The target was a GreA/GreB C-terminal domain-containing transcription elongation factor from Gammaproteobacteria.

Target sequence: MFLDSLYQALIAYAENRVKVAQEAAAQARSAATNTESVAETKWDTFGLENSYLAHGQSVRVAECEADLAYFRKFTFADSEEVTLGSVFEVEREDGWSKVVILSQCCGGGEFECQAKSVLLVTPQTPLGKSLLGKEEGDELVMKRRGEQLDAEIVRIFLEQD

Starting minibinder sequence: SEEERRIEILAEALYDQARELVLPNYLDFDDEEKKELRKIVKEYLENGLTVEEFEKSLKKLVD

All structures and binding outcomes described here were computed, and none was measured in an experiment.

## Mutant 1: Ile9 and Glu33

The first mutant changed the binder's isoleucine 9 to leucine and glutamate 33 to phenylalanine. Ile9, in helix 1, had rested against target Glu23 and Gln27, while Glu33, in helix 2, had formed salt bridges with target Arg144 and Arg145.

The pair was predicted to be harmless but no improvement, so the starting sequence remained the working design. In a shifted pose, Leu9 met target Val20, Glu23 and Ala24, and Phe33 had no lasting contact. New salt bridges from binder Asp16 to target Arg17 and Arg60 may have offset those lost.

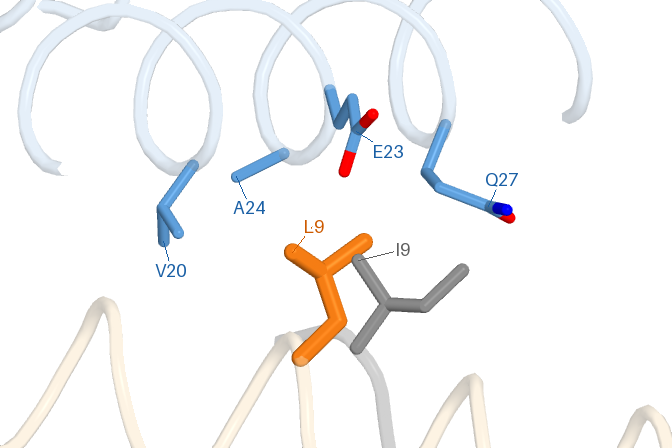
Isoleucine 9 (gray) to leucine (orange), with target Val20, Glu23, Ala24 and Gln27 in blue. Each close-up shows one of several predicted models, with close polar atoms joined by dashes; a bond that most other predictions lack is treated as absent in the text.

## Mutant 2: Leu21

A single swap took leucine 21 to lysine, at a helix 1 position that had made no consistent contact with the target.

Predicted affinity was higher, and this mutant became the working design. The binder repositioned, and Lys21 formed a salt bridge with target Glu63. A long, positively charged side chain probably exploited an acidic partner that leucine could not use.

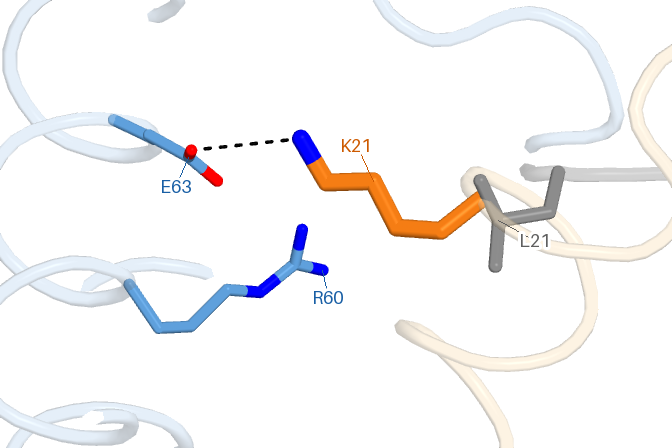
Leucine 21 to lysine near target Arg60 and Glu63, with the old binder overlaid on the new pose.

## Mutant 3: Ile9 and Leu10

Two helix 1 neighbors changed, isoleucine 9 to glutamine and leucine 10 to tyrosine. Ile9 had touched target Glu23 and Gln27, and Leu10 target Ala24, Gln27 and Trp43.

The mutant ranked far lower. It could not be placed reliably on the target, so its contacts offered no explanation. Possibly this helical face of the target suited aliphatic side chains better than more polar ones.

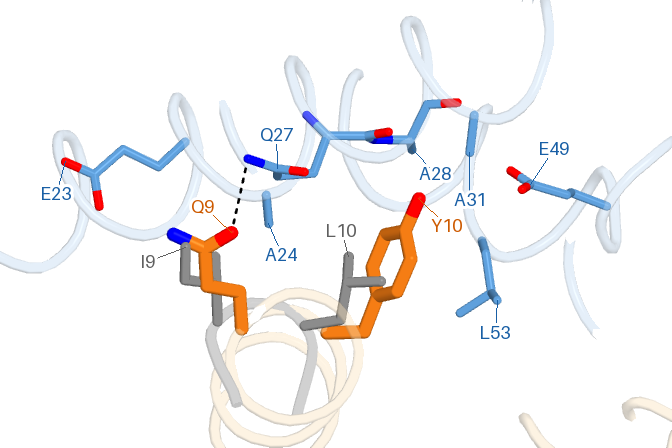
Isoleucine 9 to glutamine and leucine 10 to tyrosine, with target residues including Glu23, Ala24, Gln27 and Leu53.

## Mutant 4: Glu46 and Glu55

The swaps were glutamate 46 to arginine in helix 2 and glutamate 55 to methionine in helix 3. Neither glutamate had engaged the target steadily.

Together they were predicted to be helpful, and both entered the working design. The new residues also lacked stable target contacts, although binder Asp28 gained a salt bridge to target Arg144. Any benefit was probably indirect and could not be assigned to either swap.

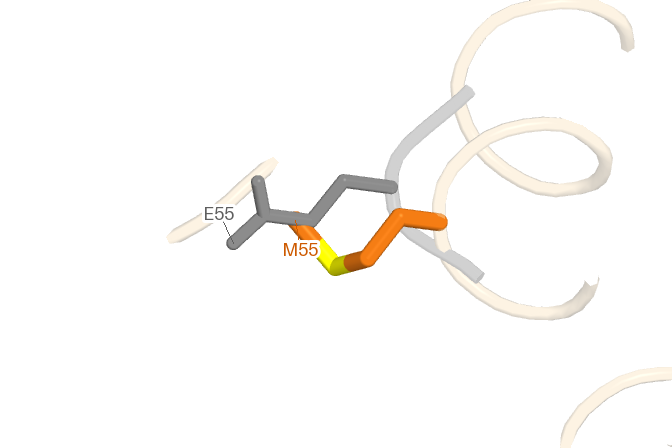
Glutamate 55 to methionine, with no target residue near enough to draw.

## Mutant 5: Arg6 and Asn25

This mutant combined arginine 6 to asparagine in helix 1 with asparagine 25 to threonine in the following loop. Arg6 had leaned on and hydrogen-bonded to target Gln27, and Asn25 had lain against target Pro126.

Predicted affinity was much lower. Asn6 preserved both interactions with Gln27, but Thr25 moved to target Gly107 and Gly108, and binder Glu33 stopped packing against target Arg145. Branched threonine may have rearranged the loop, though losing arginine's charge could also have mattered.

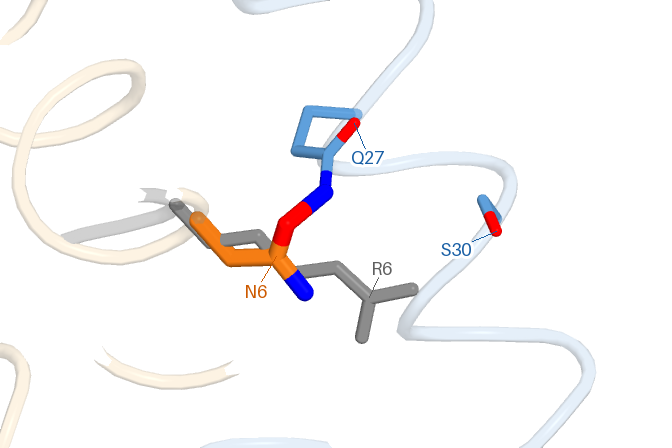
Arginine 6 to asparagine beside target Gln27 and Ser30.

## Mutant 6: Asp28

In the binder's loop, the swap was aspartate 28 to glutamate. Asp28 had made salt bridges with target Arg92 and Arg144, a backbone hydrogen bond with Arg144, and contact with target Trp96.

This was predicted to impair binding severely. Glu28 retained Arg92 and Trp96 but lost both links to Arg144, and binder Leu27 slid from target Leu127 to Gly108. Because the charge was unchanged, the extra methylene group likely spoiled a close geometric fit.

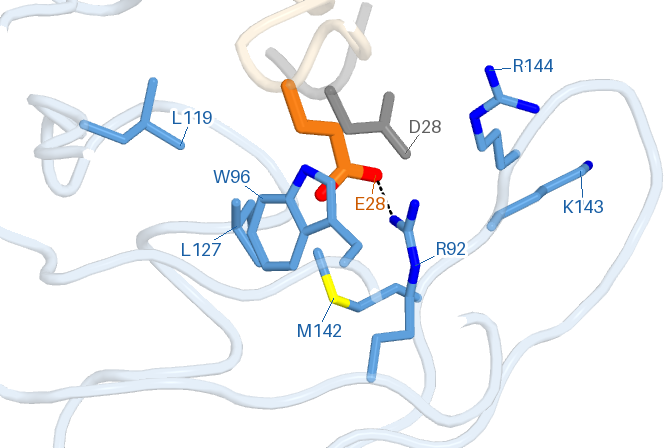
Aspartate 28 to glutamate among target residues including Arg92, Trp96, Leu127 and Arg144.

## Mutant 7: Asn25 and Val51

Next came asparagine 25 to aspartate in the loop and valine 51 to phenylalanine in helix 3. Asn25 had contacted target Pro126, while Val51 had only grazed target Glu49.

The mutant ranked far higher and became the working design. The pose shifted, with Asp25 still against Pro126, Phe51 lacking a regular target partner, and binder Glu33 no longer packed against target Arg145. These contacts did not explain the gain, and neither swap was tested alone.

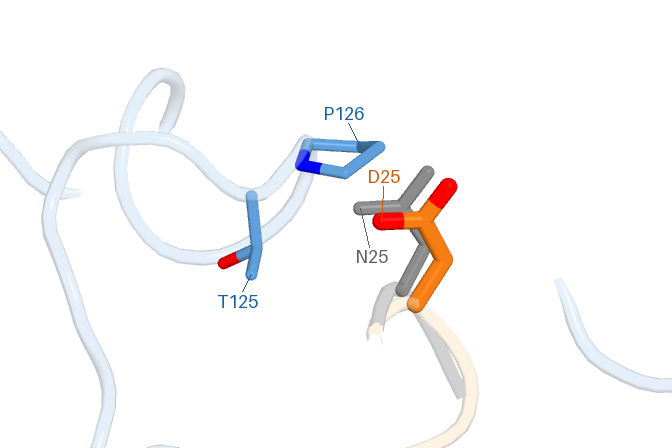
Asparagine 25 to aspartate beside target Thr125 and Pro126.

## Mutant 8: Leu10 and Leu27

The binder received leucine 10 to isoleucine and leucine 27 to isoleucine. Leu10 had sat against target Ala24 and Gln27, and the loop's Leu27 against target Val121 and Leu127.

The swaps were expected to hurt. Both isoleucines kept those partners, with Ile10 adding target Trp43 and Ile27 target Gly108, but the binder moved and its Glu12 left target Val20. Branching nearer the backbone may have fitted one or both sites less comfortably.

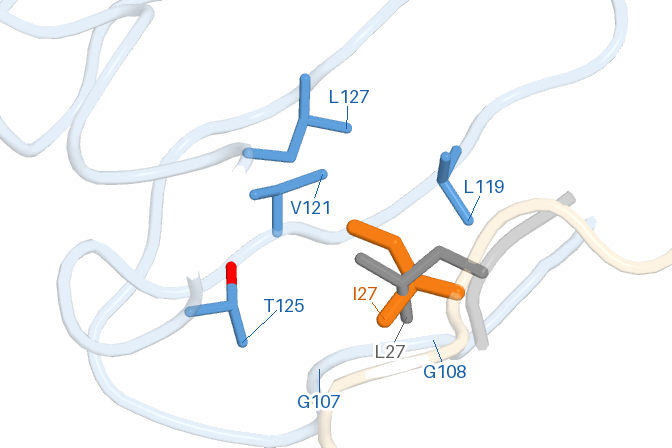
Leucine 27 to isoleucine with target residues including Gly108, Val121 and Leu127.

## Mutant 9: Ala13 and Glu33

Here alanine 13 to glutamate, in helix 1, accompanied glutamate 33 to tyrosine. Ala13 had lightly brushed target Val20, Ala24 and Gln57, and Glu33 had paired with target Arg144 and Arg145.

The combination was predicted to be very harmful. Glu13 reached target Ala21 and Ala24 and formed a salt bridge with target Arg60, while Tyr33 scarcely met Arg145. Binder Asp28 and Leu61 lost their backbone hydrogen bonds to the target. A larger residue in alanine's small space may have forced the accompanying change of pose.

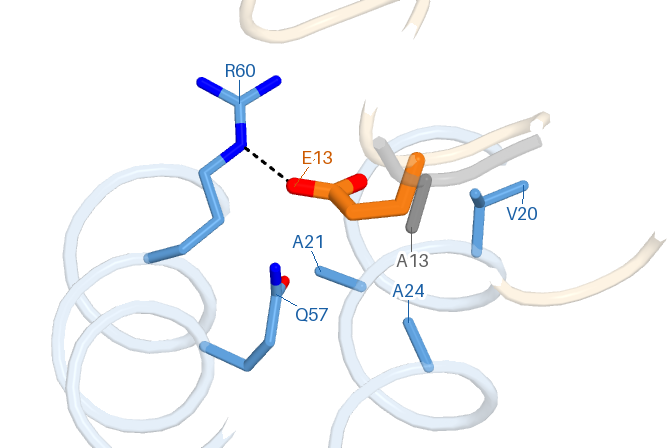
Alanine 13 to glutamate with target Val20, Ala21, Ala24, Gln57 and Arg60.

## Mutant 10: Leu14 and Asp63

This mutant took leucine 14 to phenylalanine in helix 1 and aspartate 63 to tryptophan at the binder's C-terminus. Leu14 had skimmed target Leu53 and Gln57, and Asp63 had shared a backbone hydrogen bond with target Arg145.

It ranked much lower. Phe14 settled against Leu53, Trp63 found no lasting partner, and binder Leu27 came away from target Val121 and Leu127. Added aromatic bulk perhaps displaced the binder at the expense of the loop's hydrophobic contacts.

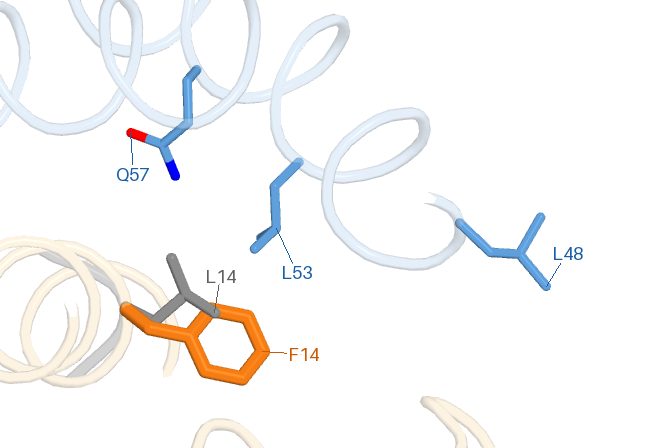
Leucine 14 to phenylalanine near target Leu48, Leu53 and Gln57.

## Mutant 11: Leu14

The lone swap was leucine 14 to arginine, again replacing a binder residue in marginal contact with target Leu53 and Gln57.

Predicted affinity fell steeply. Arg14 lay against Gln57, but the altered pose cost three links: binder Arg19's salt bridge to target Glu110, binder Leu27's contact with target Leu127, and binder Asp28's backbone bond to target Arg144. As with phenylalanine, a larger residue here seemed to disturb distant contacts.

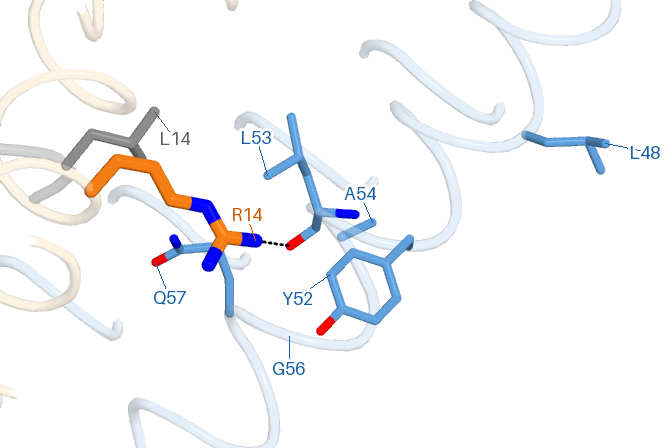
Leucine 14 to arginine with target residues including Leu48, Tyr52, Leu53 and Gln57.

## Mutant 12: Leu10 and Phe51

The binder swaps were leucine 10 to tyrosine and phenylalanine 51 to valine. Leu10 had touched target Ala24 and Gln27, whereas Phe51 had no persistent target contact.

They were predicted to impair binding greatly. In a new pose, Tyr10 added contacts with target Ala39 and Glu40 and hydrogen-bonded to Glu40 and the backbone of target Ala28. Val51 grazed the target around Phe46, and binder Gln17 lost its hydrogen bond to target Gln57. Tyrosine's bulk, the return to valine, or both could have been responsible.

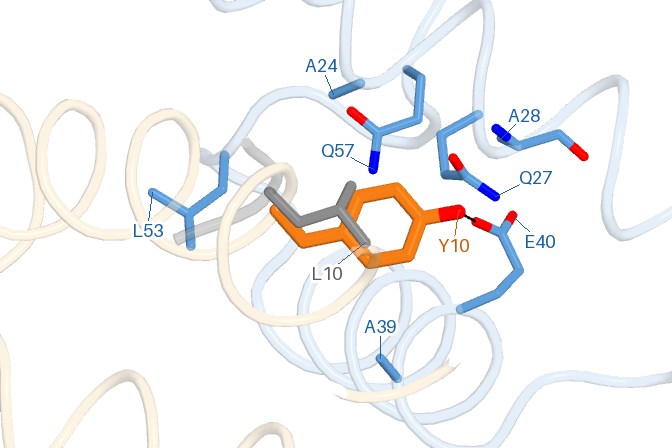
Leucine 10 to tyrosine with target residues including Ala24, Gln27, Ala28, Ala39 and Glu40.

## Mutant 13: Leu27 and Glu33

This mutant joined leucine 27 to alanine with glutamate 33 to proline. The binder's Leu27 had covered target Val121 and Leu127, and its Glu33 had bridged target Arg144 and Arg145.

A far lower ranking followed. Ala27 hardly reached Leu127, Pro33 only brushed Arg145, and binder Arg19 lost target Gly108 and Glu110 as the pose changed. Alanine was probably too short for the hydrophobic patch, and proline, lacking a backbone amide hydrogen, may have disturbed helix 2.

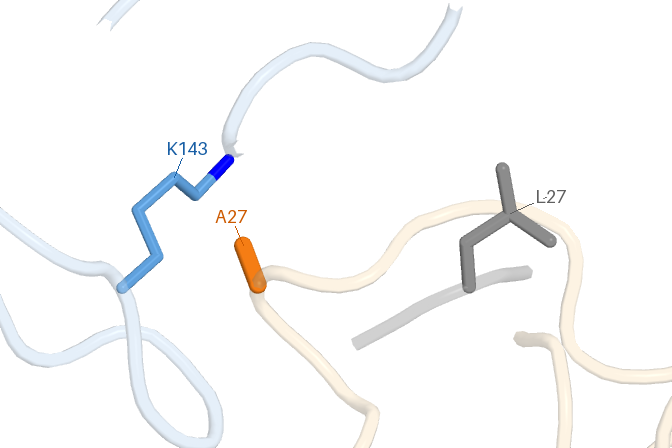
Leucine 27 to alanine with target Lys143, the old binder overlaid on the new pose.

## Mutant 14: Tyr44

In helix 2, tyrosine 44 to histidine replaced a residue with no sustained target contact.

The swap was expected to hurt considerably. His44 made glancing contact with target Phe46 and Gly47. The binder shifted, bringing its Phe51 onto target Tyr52 and breaking its Leu61 backbone bond to target Arg145. Tyrosine may have supported the binder's own fold, though the contacts could not establish this.

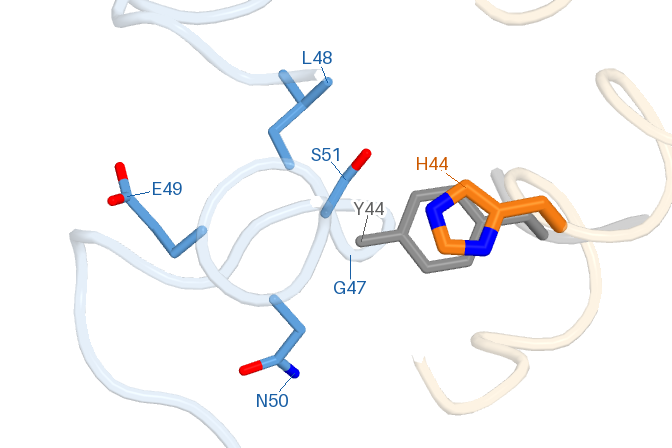
Tyrosine 44 to histidine near target Gly47 through Ser51.

## Mutant 15: Ile9 and Asp30

Two glutamates were introduced, isoleucine 9 to glutamate in helix 1 and aspartate 30 to glutamate in the loop. Ile9 had rested on target Glu23 and Gln27, and Asp30 had formed a salt bridge with target Arg144.

Predicted affinity was far lower. Glu9 made only a hydrogen bond to Gln27, while Glu30 kept Arg144 and added target Arg92 and Trp96. The pose moved, separating binder Arg19 from target Glu110. Trading hydrophobic packing for a negative charge near target Glu23 may have outweighed the loop's new contacts.

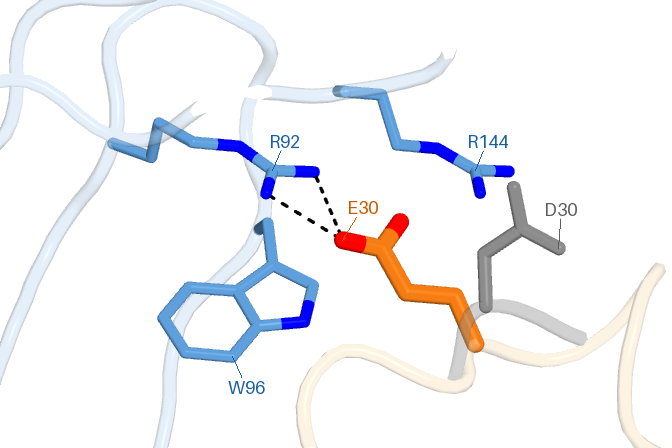
Aspartate 30 to glutamate with target Arg92, Trp96 and Arg144, the old binder overlaid on the new pose.

## Mutant 16: Glu20 and Phe51

The swaps were glutamate 20 to isoleucine in helix 1 and phenylalanine 51 to isoleucine in helix 3. Glu20 had formed salt bridges with target Arg17 and Arg60, and Phe51 had no steady target partner.

This mutant ranked lower. Ile20 met target Cys106 and Gly109 in a shifted pose, and Ile51 remained unengaged. Binder Asp16 took over both arginines, perhaps compensating only partly for the missing glutamate.

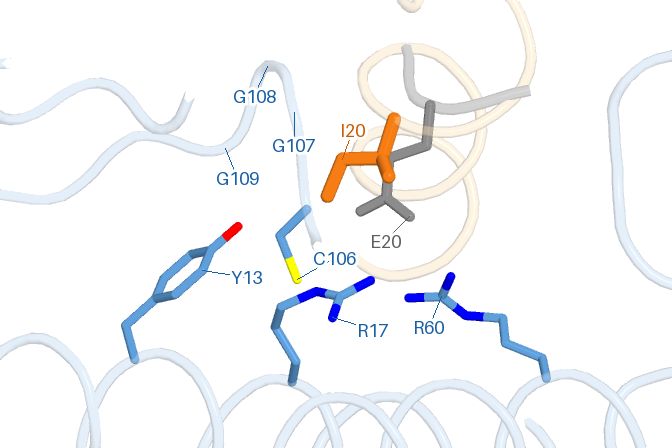
Glutamate 20 to isoleucine with target residues including Arg17, Arg60, Cys106 and Gly109.

## Mutant 17: Glu20 and Asp25

This mutant changed the binder's glutamate 20 to glutamine and aspartate 25 to glutamate. Glu20 had paired with target Arg17 and Arg60, and Asp25 had sat against target Pro126.

The pair was predicted to be harmful. Gln20 offered just a hydrogen bond to Arg17, Glu25 stayed on Pro126, and binder Asp16 again picked up both arginines. The parallel with mutant 16 suggested that position 20 needed its negative charge, although neither mutant isolated it.

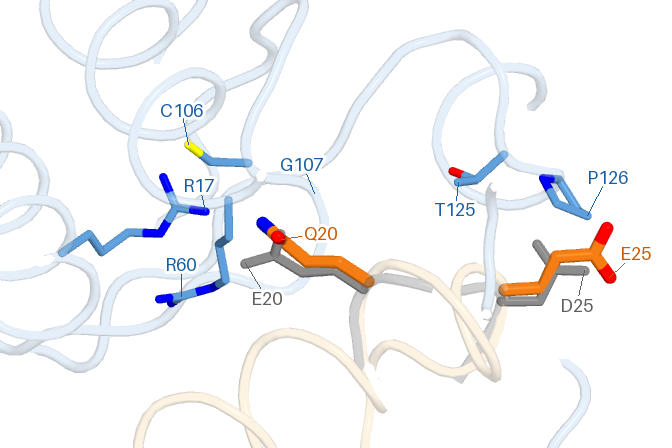
Glutamate 20 to glutamine and aspartate 25 to glutamate, with target residues including Arg17, Arg60 and Pro126.

## Mutant 18: Glu33 and Phe51

The binder received glutamate 33 to tyrosine and phenylalanine 51 to tyrosine. Glu33 had held salt bridges to target Arg144 and Arg145, while Phe51 had no regular target contact.

The result ranked much lower. Tyr33 leaned on Arg145, and Tyr51 gained no partner. With the pose altered, binder Arg19 lost target Glu110 and binder Asp28 lost target Trp96. Since mutant 1 had tolerated losing Glu33, the missing charge alone seemed an incomplete explanation, and either tyrosine could have contributed.

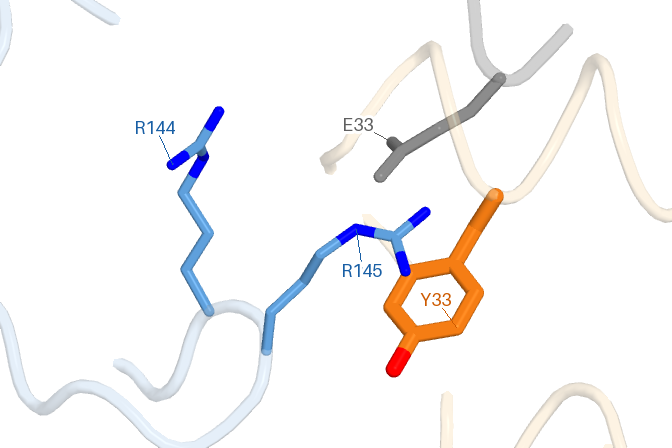
Glutamate 33 to tyrosine beside target Arg144 and Arg145.

## What the predictions favored

The best design was mutant 7, which ranked far higher than the start. It carried leucine 21 to lysine, asparagine 25 to aspartate, glutamate 46 to arginine, valine 51 to phenylalanine and glutamate 55 to methionine.

Final sequence: SEEERRIEILAEALYDQAREKVLPDYLDFDDEEKKELRKIVKEYLRNGLTFEEFMKSLKKLVD

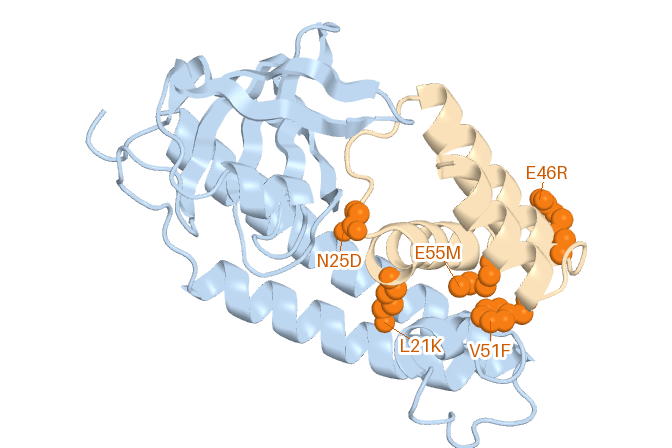
The final complex, with the target pale blue, the binder pale orange and side chains differing from the start as orange spheres.

Along binder helix 1, the predictions favored aliphatic residues at positions 9 and 10, facing target Glu23, Ala24 and Gln27, with small Ala13 and modest Leu14 beside them. Farther along, the preferred design matched polar groups: binder Gln17 with target Gln57, binder Arg19 with target Glu110, binder Glu20 with target Arg17 and Arg60, and binder Lys21 with target Glu63.

In the binder's loop, they favored Leu27 against target Val121 and Leu127, and specifically the short Asp28 between target Arg92 and Arg144. Binder Asp30, Glu33 and backbone bonds from Leu61 and Asp63 completed the modelled hold on target Arg144 and Arg145. Binder Tyr44 was favored despite lacking steady target contact, as were Asp25 with Phe51, and Arg46 with Met55, as pairs.

The predictions argued against enlarging binder positions 10, 13 or 14, making position 9 polar, neutralizing Glu20, shortening Leu27 or lengthening Asp28. Of these, the evidence was clearest at positions 14 and 28, where swaps were tested alone.